# Redesigning a nanobody against ribosomal protein uL23

The target is the bacterial large ribosomal subunit protein uL23.

Target sequence: MSGFSQERLMQVLLAPQISEKATYVADKNEQVVFKVASTATKPEVKAAVELLFKVEVKSVQIANVKGKVKRFGKMTGRRKDWKKAFVCLKPGQEINFAAGE

Starting nanobody, numbered sequentially along the chain: EVQLVESGGGVVQPGGSLRLSCAASGFTISKNLMYWYRQAAGIERELIASINNRGATYYVDSVKGRFTISRDNSENTMYLQMNSLRAEDTGLYYCARLVVLPTYDDGGFGELKLYWGQGTLVTVSS

In silico complex, binder last:
Amino acid sequence: MSGFSQERLMQVLLAPQISEKATYVADKNEQVVFKVASTATKPEVKAAVELLFKVEVKSVQIANVKGKVKRFGKMTGRRKDWKKAFVCLKPGQEINFAAGE
Amino acid sequence: EVQLVESGGGVVQPGGSLRLSCAASGFTISKNLMYWYRQAAGIERELIASINNRGATYYVDSVKGRFTISRDNSENTMYLQMNSLRAEDTGLYYCARLVVLPTYDDGGFGELKLYWGQGTLVTVSS
Repeated sequence: MSGFSQERLMQVLLAPQISEKATYVADKNEQVVFKVASTATKPEVKAAVELLFKVEVKSVQIANVKGKVKRFGKMTGRRKDWKKAFVCLKPGQEINFAAGE
Repeated sequence: EVQLVESGGGVVQPGGSLRLSCAASGFTISKNLMYWYRQAAGIERELIASINNRGATYYVDSVKGRFTISRDNSENTMYLQMNSLRAEDTGLYYCARLVVLPTYDDGGFGELKLYWGQGTLVTVSS
């Protein structure tokens, strides 16, 4: 995995999608969804997942997600845009997340 | 309370051996993806070895063949056996646990977090 520092790769993956079903599906399916750094690229996401979880990644697709407009009384604001990465693992690969406290 | 406590560091001559321990409380080591990292002075922390919940292990090339990660589930303790130590192995050694923390974010995302122990110092010098 040349060309990427471990420090950079540790900053790329921000959050996996975690719902009760998504947690179970992540253990059984070939696809995991992550929130990633706004500057992340497909090669960086692939490298970061492979580094952290020691799995083989088949493909990565990235979507830009527009931030929602928020209202509170007469105030308004907009959340920042963010990136979502759909990481497809090679067959027989899985990622197990440990829930925090 | 969740804790990770490293021990077993010390001063050793090149070619020597040490065994590091990571005692865990508040969670079960065998159900988690666990790591050993090291940090030399002036250098960023680097991953050197890992063991997953099924016992599968990984090593970076610089330690492969010299270091062995293992665990004792009855003691809830992870180990790093370090053989054929070199001066370049000098540094602080940390055990780490990867978890997903709940957040208040939309879309059902959690936060990936690495929890570290305090570190144990290994000095390889002649």

Every structure and binding outcome here is a prediction from a modelled interface, not a measurement.

## 1. L98F

The binding outlook for L98F is likely negative. In the starting design, L98 of CDR3 rests against the target's F53. The variant cannot be placed on the target with confidence, so it is only a guess that the ring is too bulky here. The starting design remains the running best.

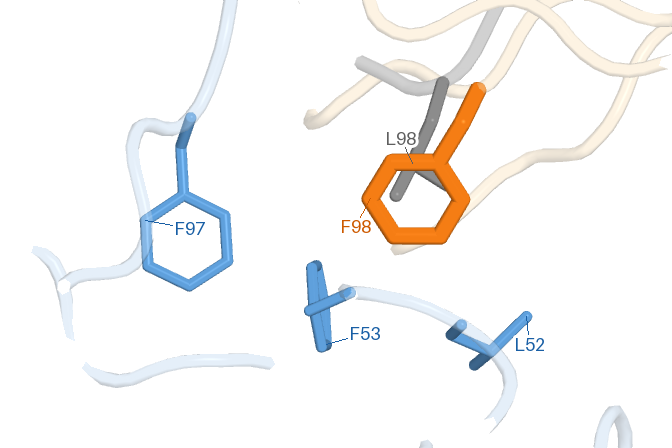
L98F, with the old side chain in gray, the new one in orange and target residues L52, F53 and F97 in blue. Here and below, any dashes link polar atoms that lie close in one sampled model; the description keeps to bonds found in a majority of the models.

## 2. S50D

By the model's reckoning, the S50D variant binds about as well as the running best. S50 in CDR2 only grazes the target's K54, whereas aspartate packs against it and forms a salt bridge. The cost of stripping water from both charges may cancel that attraction. Serine stays.

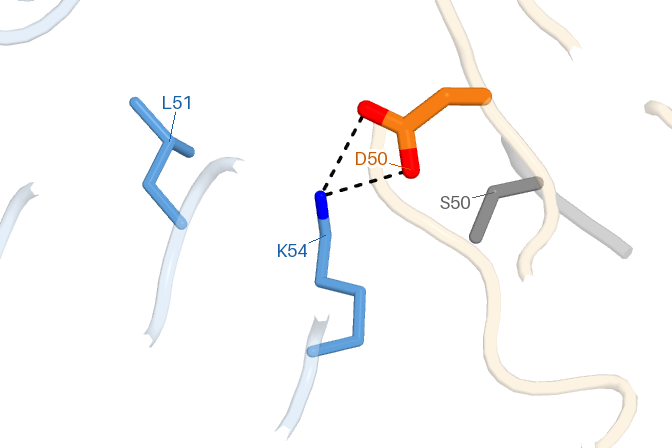
S50D beside target residues L51 and K54.

## 3. Y58M

Let's talk about Y58M, which makes little difference to predicted binding. The CDR2 tyrosine lies against the target's K54. The methionine variant has no reliable pose, so we cannot tell whether its flexible side chain takes over from the ring. The change is not kept.

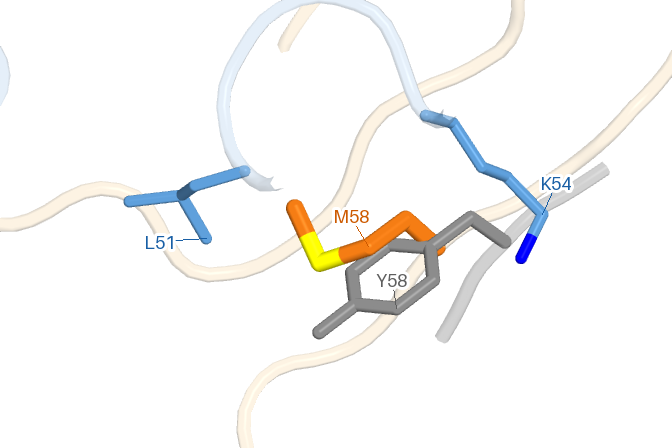
Y58M with target residues L51 and K54.

## 4. L33N

Introducing L33N is expected to raise binding. L33 in CDR1 packs against the target's F53, while asparagine only brushes F53 and N96. The binder's Y37 also loses its contact with target M10, so the contacts alone do not explain the gain. A small polar side chain may simply sit better beside the loop carrying target N96. This variant becomes the running best.

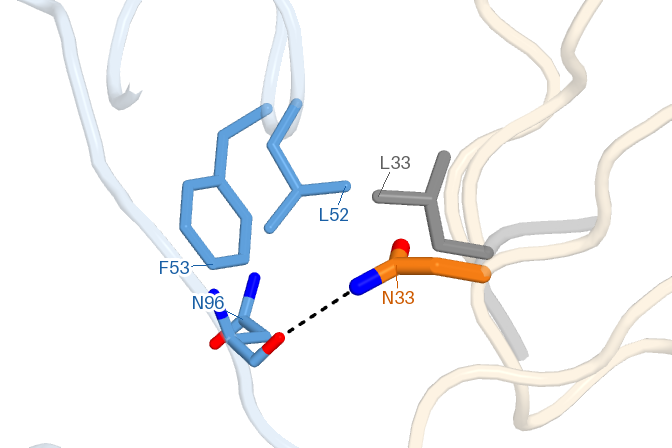
L33N near target residues L52, F53 and N96.

## 5. Y104F

For Y104F, the predicted binding outlook is neutral. Neither ring at this CDR3 position holds a lasting contact with the target, so the hydroxyl presumably matters little in this pose. The binder's V99 picks up packing against target A98, without an overall benefit. The running best still carries L33N alone.

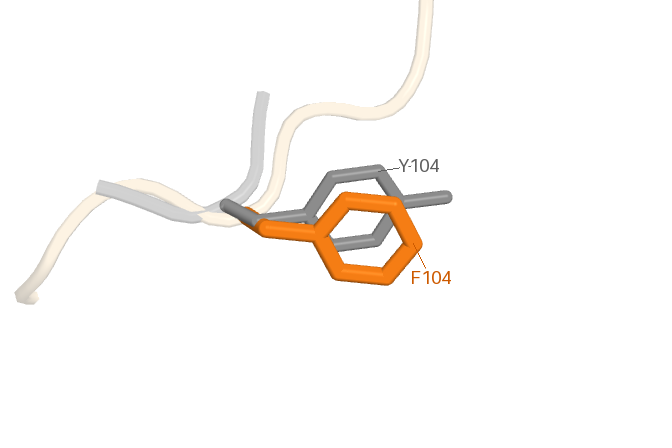
Y104F, with no target residue near enough to be drawn.

## 6. L114K

The model makes the L114K variant a weaker binder than the running best. L114 in CDR3 just reaches the target's M10, and lysine skims both M10 and L52. Contacts appear elsewhere, from binder N32, Y37 and D105 to target A98, M10 and K35 respectively. A charge beside two hydrophobic side chains probably costs more than these return, and the change is dropped.

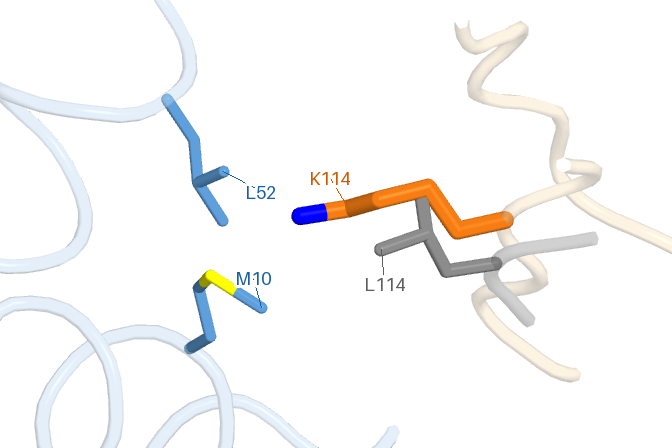
L114K with target residues M10 and L52.

## 7. L114W

Now take L114W, which greatly helps predicted binding. Where leucine hardly reaches target M10, tryptophan packs against both M10 and L52. In the binder's framework, Y37 regains target M10, and E44 hydrogen-bonds to target S5 and the backbone of E7. The binder's V99 does lose its packing with target G100.

Read alongside the lysine result, this suggests a hydrophobic patch that leucine underfills and a broad indole covers well. The running best is now L33N+L114W.

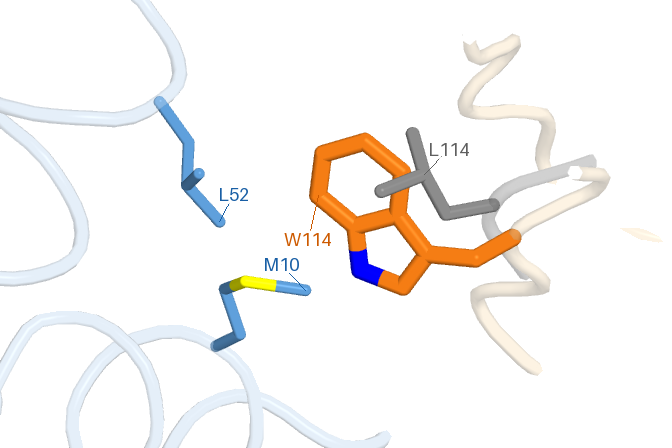
L114W with target residues M10 and L52.

## 8. L112D

Introducing L112D is predicted to lower binding sharply. L112 in CDR3 nestles among target L13, L14 and P16, and its backbone hydrogen-bonds to that of L14. The aspartate variant yields no trustworthy pose. Most likely a carboxylate cannot be buried in this nonpolar site without a partner. Leucine is retained.

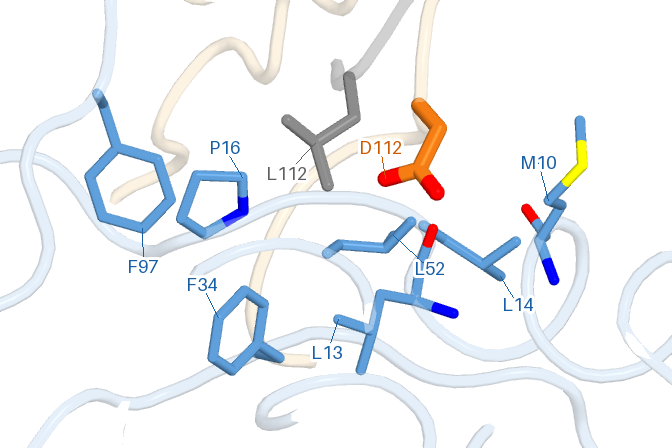
L112D laid onto the earlier design's pose, among target residues including L13, L14, P16 and F97.

## 9. G107S

The outlook for binding with G107S is likely negative. The backbone of G107 in CDR3 hydrogen-bonds to target Q17; serine gives this up and merely brushes target K35. The binder also loses Y104's packing against target I18 and D105's salt bridge to K35. Glycine permits backbone angles that other residues resist, so serine may reshape this stretch of loop. Glycine stays.

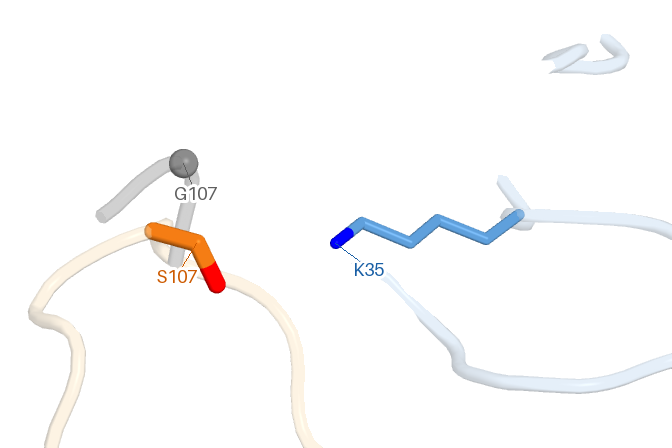
G107S beside target residue K35.

## 10. Y104F

By the model's reckoning, the Y104F variant is this time a stronger binder than the running best. With W114 present, the binder's Y104 lies against target I18, and phenylalanine extends that contact to K21 and Y24. Binder V2 and V99 gain packing with target E101 and G100 respectively, and binder R97 forms a salt bridge to E101.

The same change is neutral in variant 5, where the ring has no steady partner. Removing the hydroxyl plausibly pays only once the ring meets the target surface. The running best becomes L33N+Y104F+L114W.

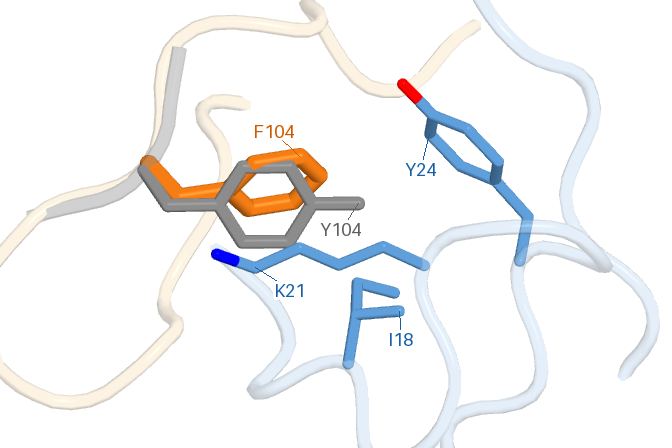
Y104F with target residues I18, K21 and Y24.

## 11. V100F

Let's turn to V100F, which badly hurts predicted binding. V100 in CDR3 fits among target P16, I18, Y24 and F97, while its main chain hydrogen-bonds to those of A98 and G100. Phenylalanine keeps only P16, and binder V2, R97 and V99 lose contacts with the target's C-terminal tail. The ring is probably too large for the pocket and prises the backbones apart. Valine stays.

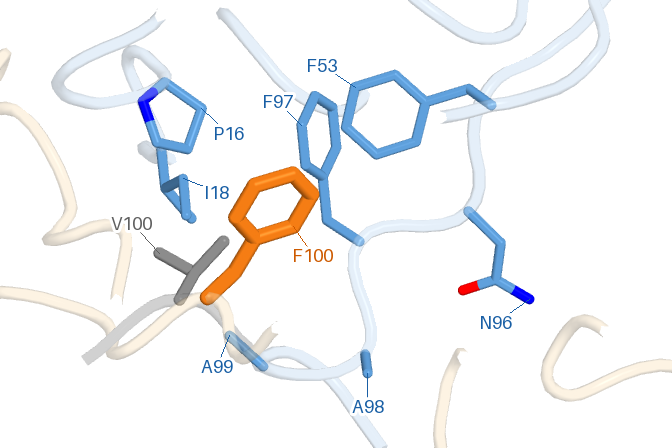
V100F among target residues including P16, I18, F97 and A98.

## 12. L101M

Introducing L101M is expected to leave binding essentially intact. L101 in CDR3 makes only glancing contact with target Y24, and methionine adds equally faint touches on G100 and E101. Neither side chain seems buried enough to matter much, and the running best is unchanged.

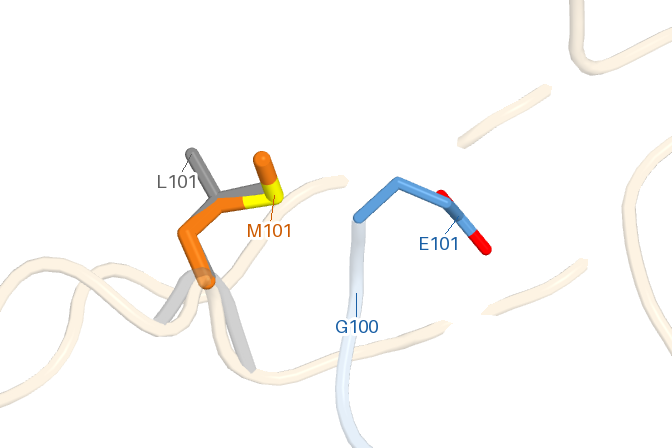
L101M near target residues G100 and E101.

## 13. N32R

With N32R, the predicted binding outlook is strongly negative. N32 in CDR1 sits against target A98, and arginine trades this for a salt bridge to target E101. The binder's Y58 gains packing with target L51, but its V2 leaves E101, and its N33 and E44 lose hydrogen bonds to the target backbone at N96 and E7. The long side chain seems to reach its partner at the expense of the surrounding fit. It is not carried forward.

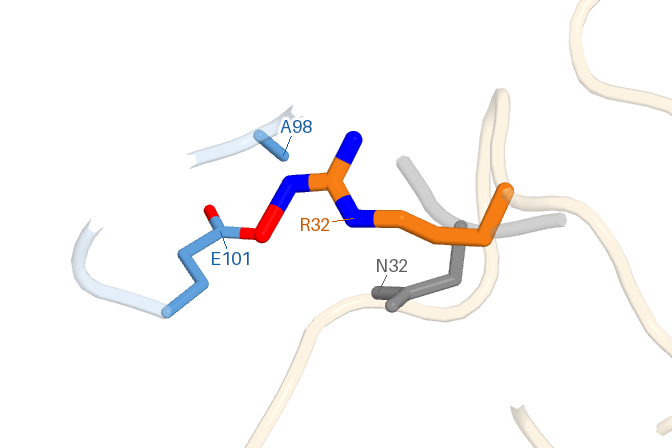
N32R with target residues A98 and E101.

## 14. R97H

In the model's estimate, the R97H variant is a much weaker binder than the running best. R97, at the base of CDR3, hydrogen-bonds to the backbone of target A99 and forms a salt bridge with E101. Histidine makes no persistent contact, probably because it is shorter and mostly uncharged. Binder V2 and P102 also come away from target E101, and V100 from target Y24. Arginine is kept.

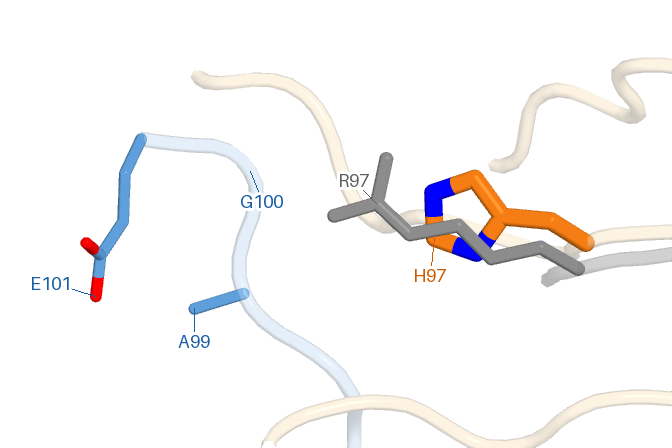
R97H beside target residues A99, G100 and E101.

## 15. N33L

Consider N33L, a return to the starting residue, which hurts predicted binding. In the running best, N33 of CDR1 hydrogen-bonds to the backbone of target N96. Leucine recovers its packing against target F53, but its side chain cannot make that bond, and binder V2, R97 and V99 lose contacts with the tail. This agrees with variant 4 and suggests that asparagine helps position the target's C-terminal loop. N33 stays.

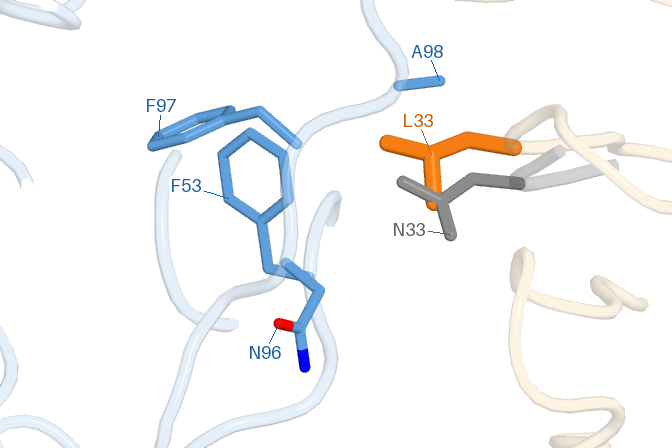
N33L with target residues F53, N96, F97 and A98.

## 16. Y115F

Introducing Y115F is predicted to lower binding. Y115 in CDR3 lightly touches target E101, while phenylalanine has no stable contact. Binder V2 and R97 lose their interactions with E101, and V100 its packing with target Y24. The hydroxyl may help organise the polar surroundings of E101, though so slight a contact is thin evidence. Tyrosine is retained.

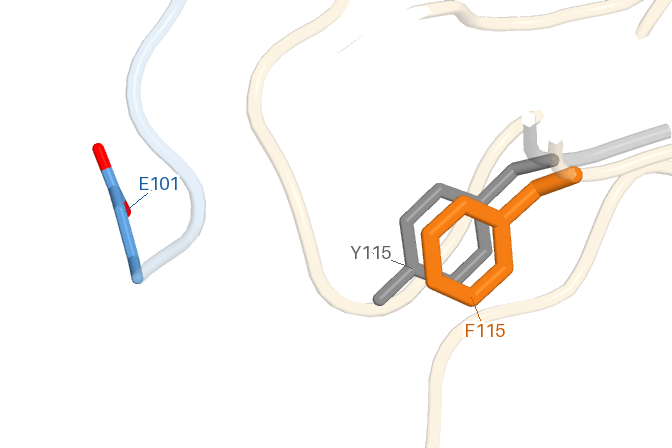
Y115F near target residue E101.

## 17. N32D

The binding outlook for N32D is likely neutral. Aspartate rests against target A98 just as the CDR1 asparagine does. Given the arginine result, this position seems to suit a compact side chain and to tolerate a negative charge. The running best keeps N32.

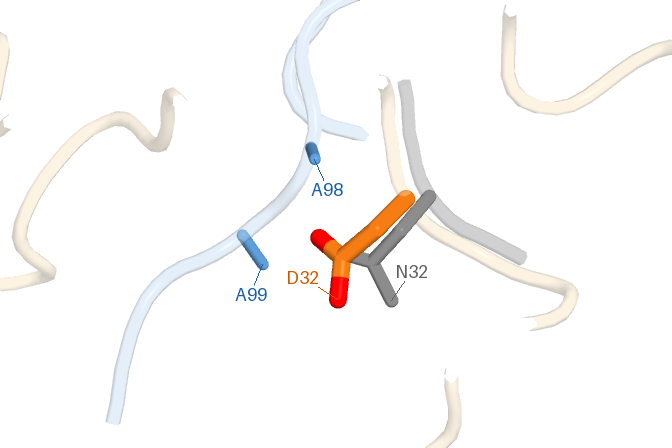
N32D beside target residues A98 and A99.

## 18. D105W

As modelled, the D105W variant is a far weaker binder than the running best. D105 in CDR3 forms a salt bridge with target K35, whereas tryptophan only skims target R79. Binder V2 and R97 again lose target E101, and V100 loses target Y24. The missing charge pair and the added bulk could both contribute, and the change is dropped.

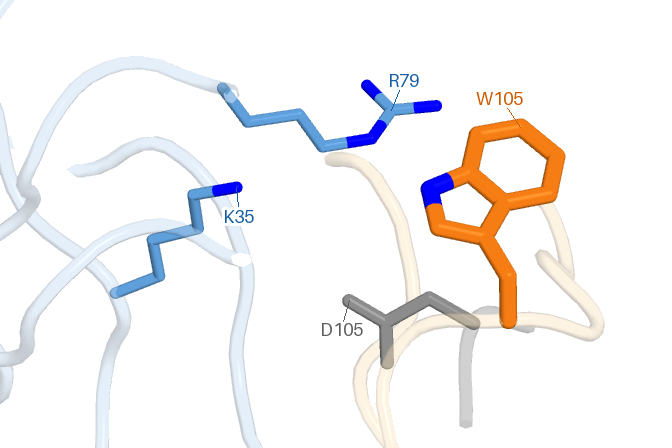
D105W with target residues K35 and R79.

## 19. K31F

Let's look at K31F, which severely hurts predicted binding. Lysine and phenylalanine at this CDR1 position both scarcely reach target A98, so the local contacts do not explain the result. Elsewhere, binder V2, E44 and V99 lose packing with target E101, S5 and G100 respectively, hinting at an indirect shift in the pose. Lysine stays.

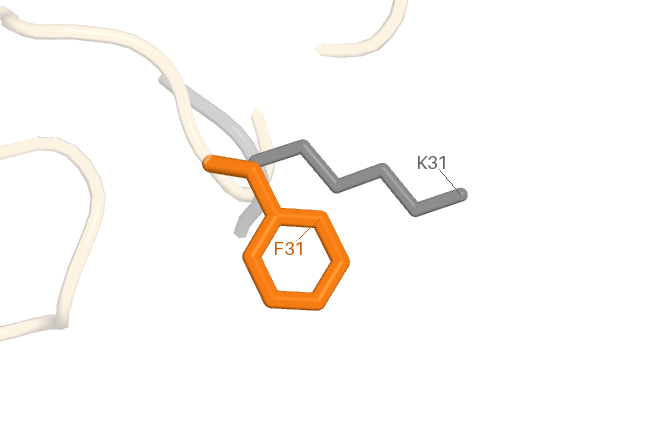
K31F, with no target residue close enough to appear.

## The final design

The best design overall is L33N+Y104F+L114W. It is predicted to bind far better than the starting nanobody, and its interface is modelled with confidence.

Final sequence: EVQLVESGGGVVQPGGSLRLSCAASGFTISKNNMYWYRQAAGIERELIASINNRGATYYVDSVKGRFTISRDNSENTMYLQMNSLRAEDTGLYYCARLVVLPTFDDGGFGELKWYWGQGTLVTVSS

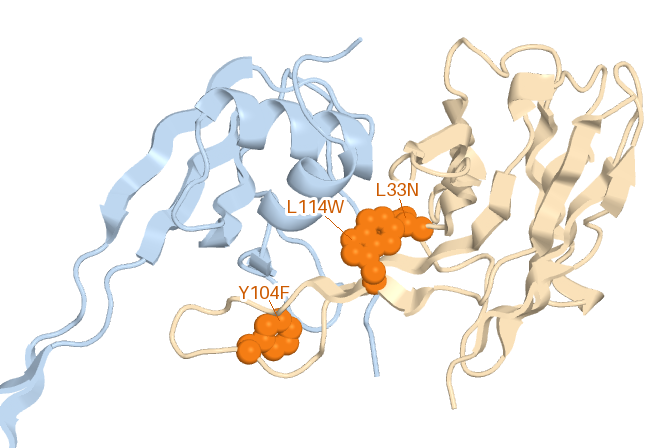
The final complex, with the target in pale blue, the binder in pale orange and the side chains changed by L33N+Y104F+L114W as orange spheres.

## What uL23 wants from a binder

The predictions favor a CDR3 whose hydrophobic side chains are sized to each site. Tryptophan at 114 covers target M10 and L52, and phenylalanine at 104 suits target I18, K21 and Y24 once the loop lies against them. Leucine fits at 98 and 112, and the compact valine at 100. The binder's F109, though never varied, packs broadly against target residues including P16, F34 and W82.

They also favor main-chain hydrogen bonding. Binder G107, G108, G110 and L112 run along target L14 to I18, while V100 pairs with the target's tail. Around this core, the preferred polar residues are asparagine at 33 for the backbone of target N96, arginine at 97 for target A99 and E101, and aspartate at 105 for target K35. Position 32 accepts asparagine or aspartate, and K31 and Y115 are worth keeping despite their faint contacts.

The models argue against aspartate at 112 or lysine at 114, where the target is hydrophobic, and against phenylalanine at 98 or 100, arginine at 32 and serine at 107. A new salt bridge is no guarantee of better predicted binding. Many of the poorer variants lose contacts with target G100 and E101, even when the change lies elsewhere, so the predictions favor adding hydrophobic coverage while leaving the hold on that tail undisturbed.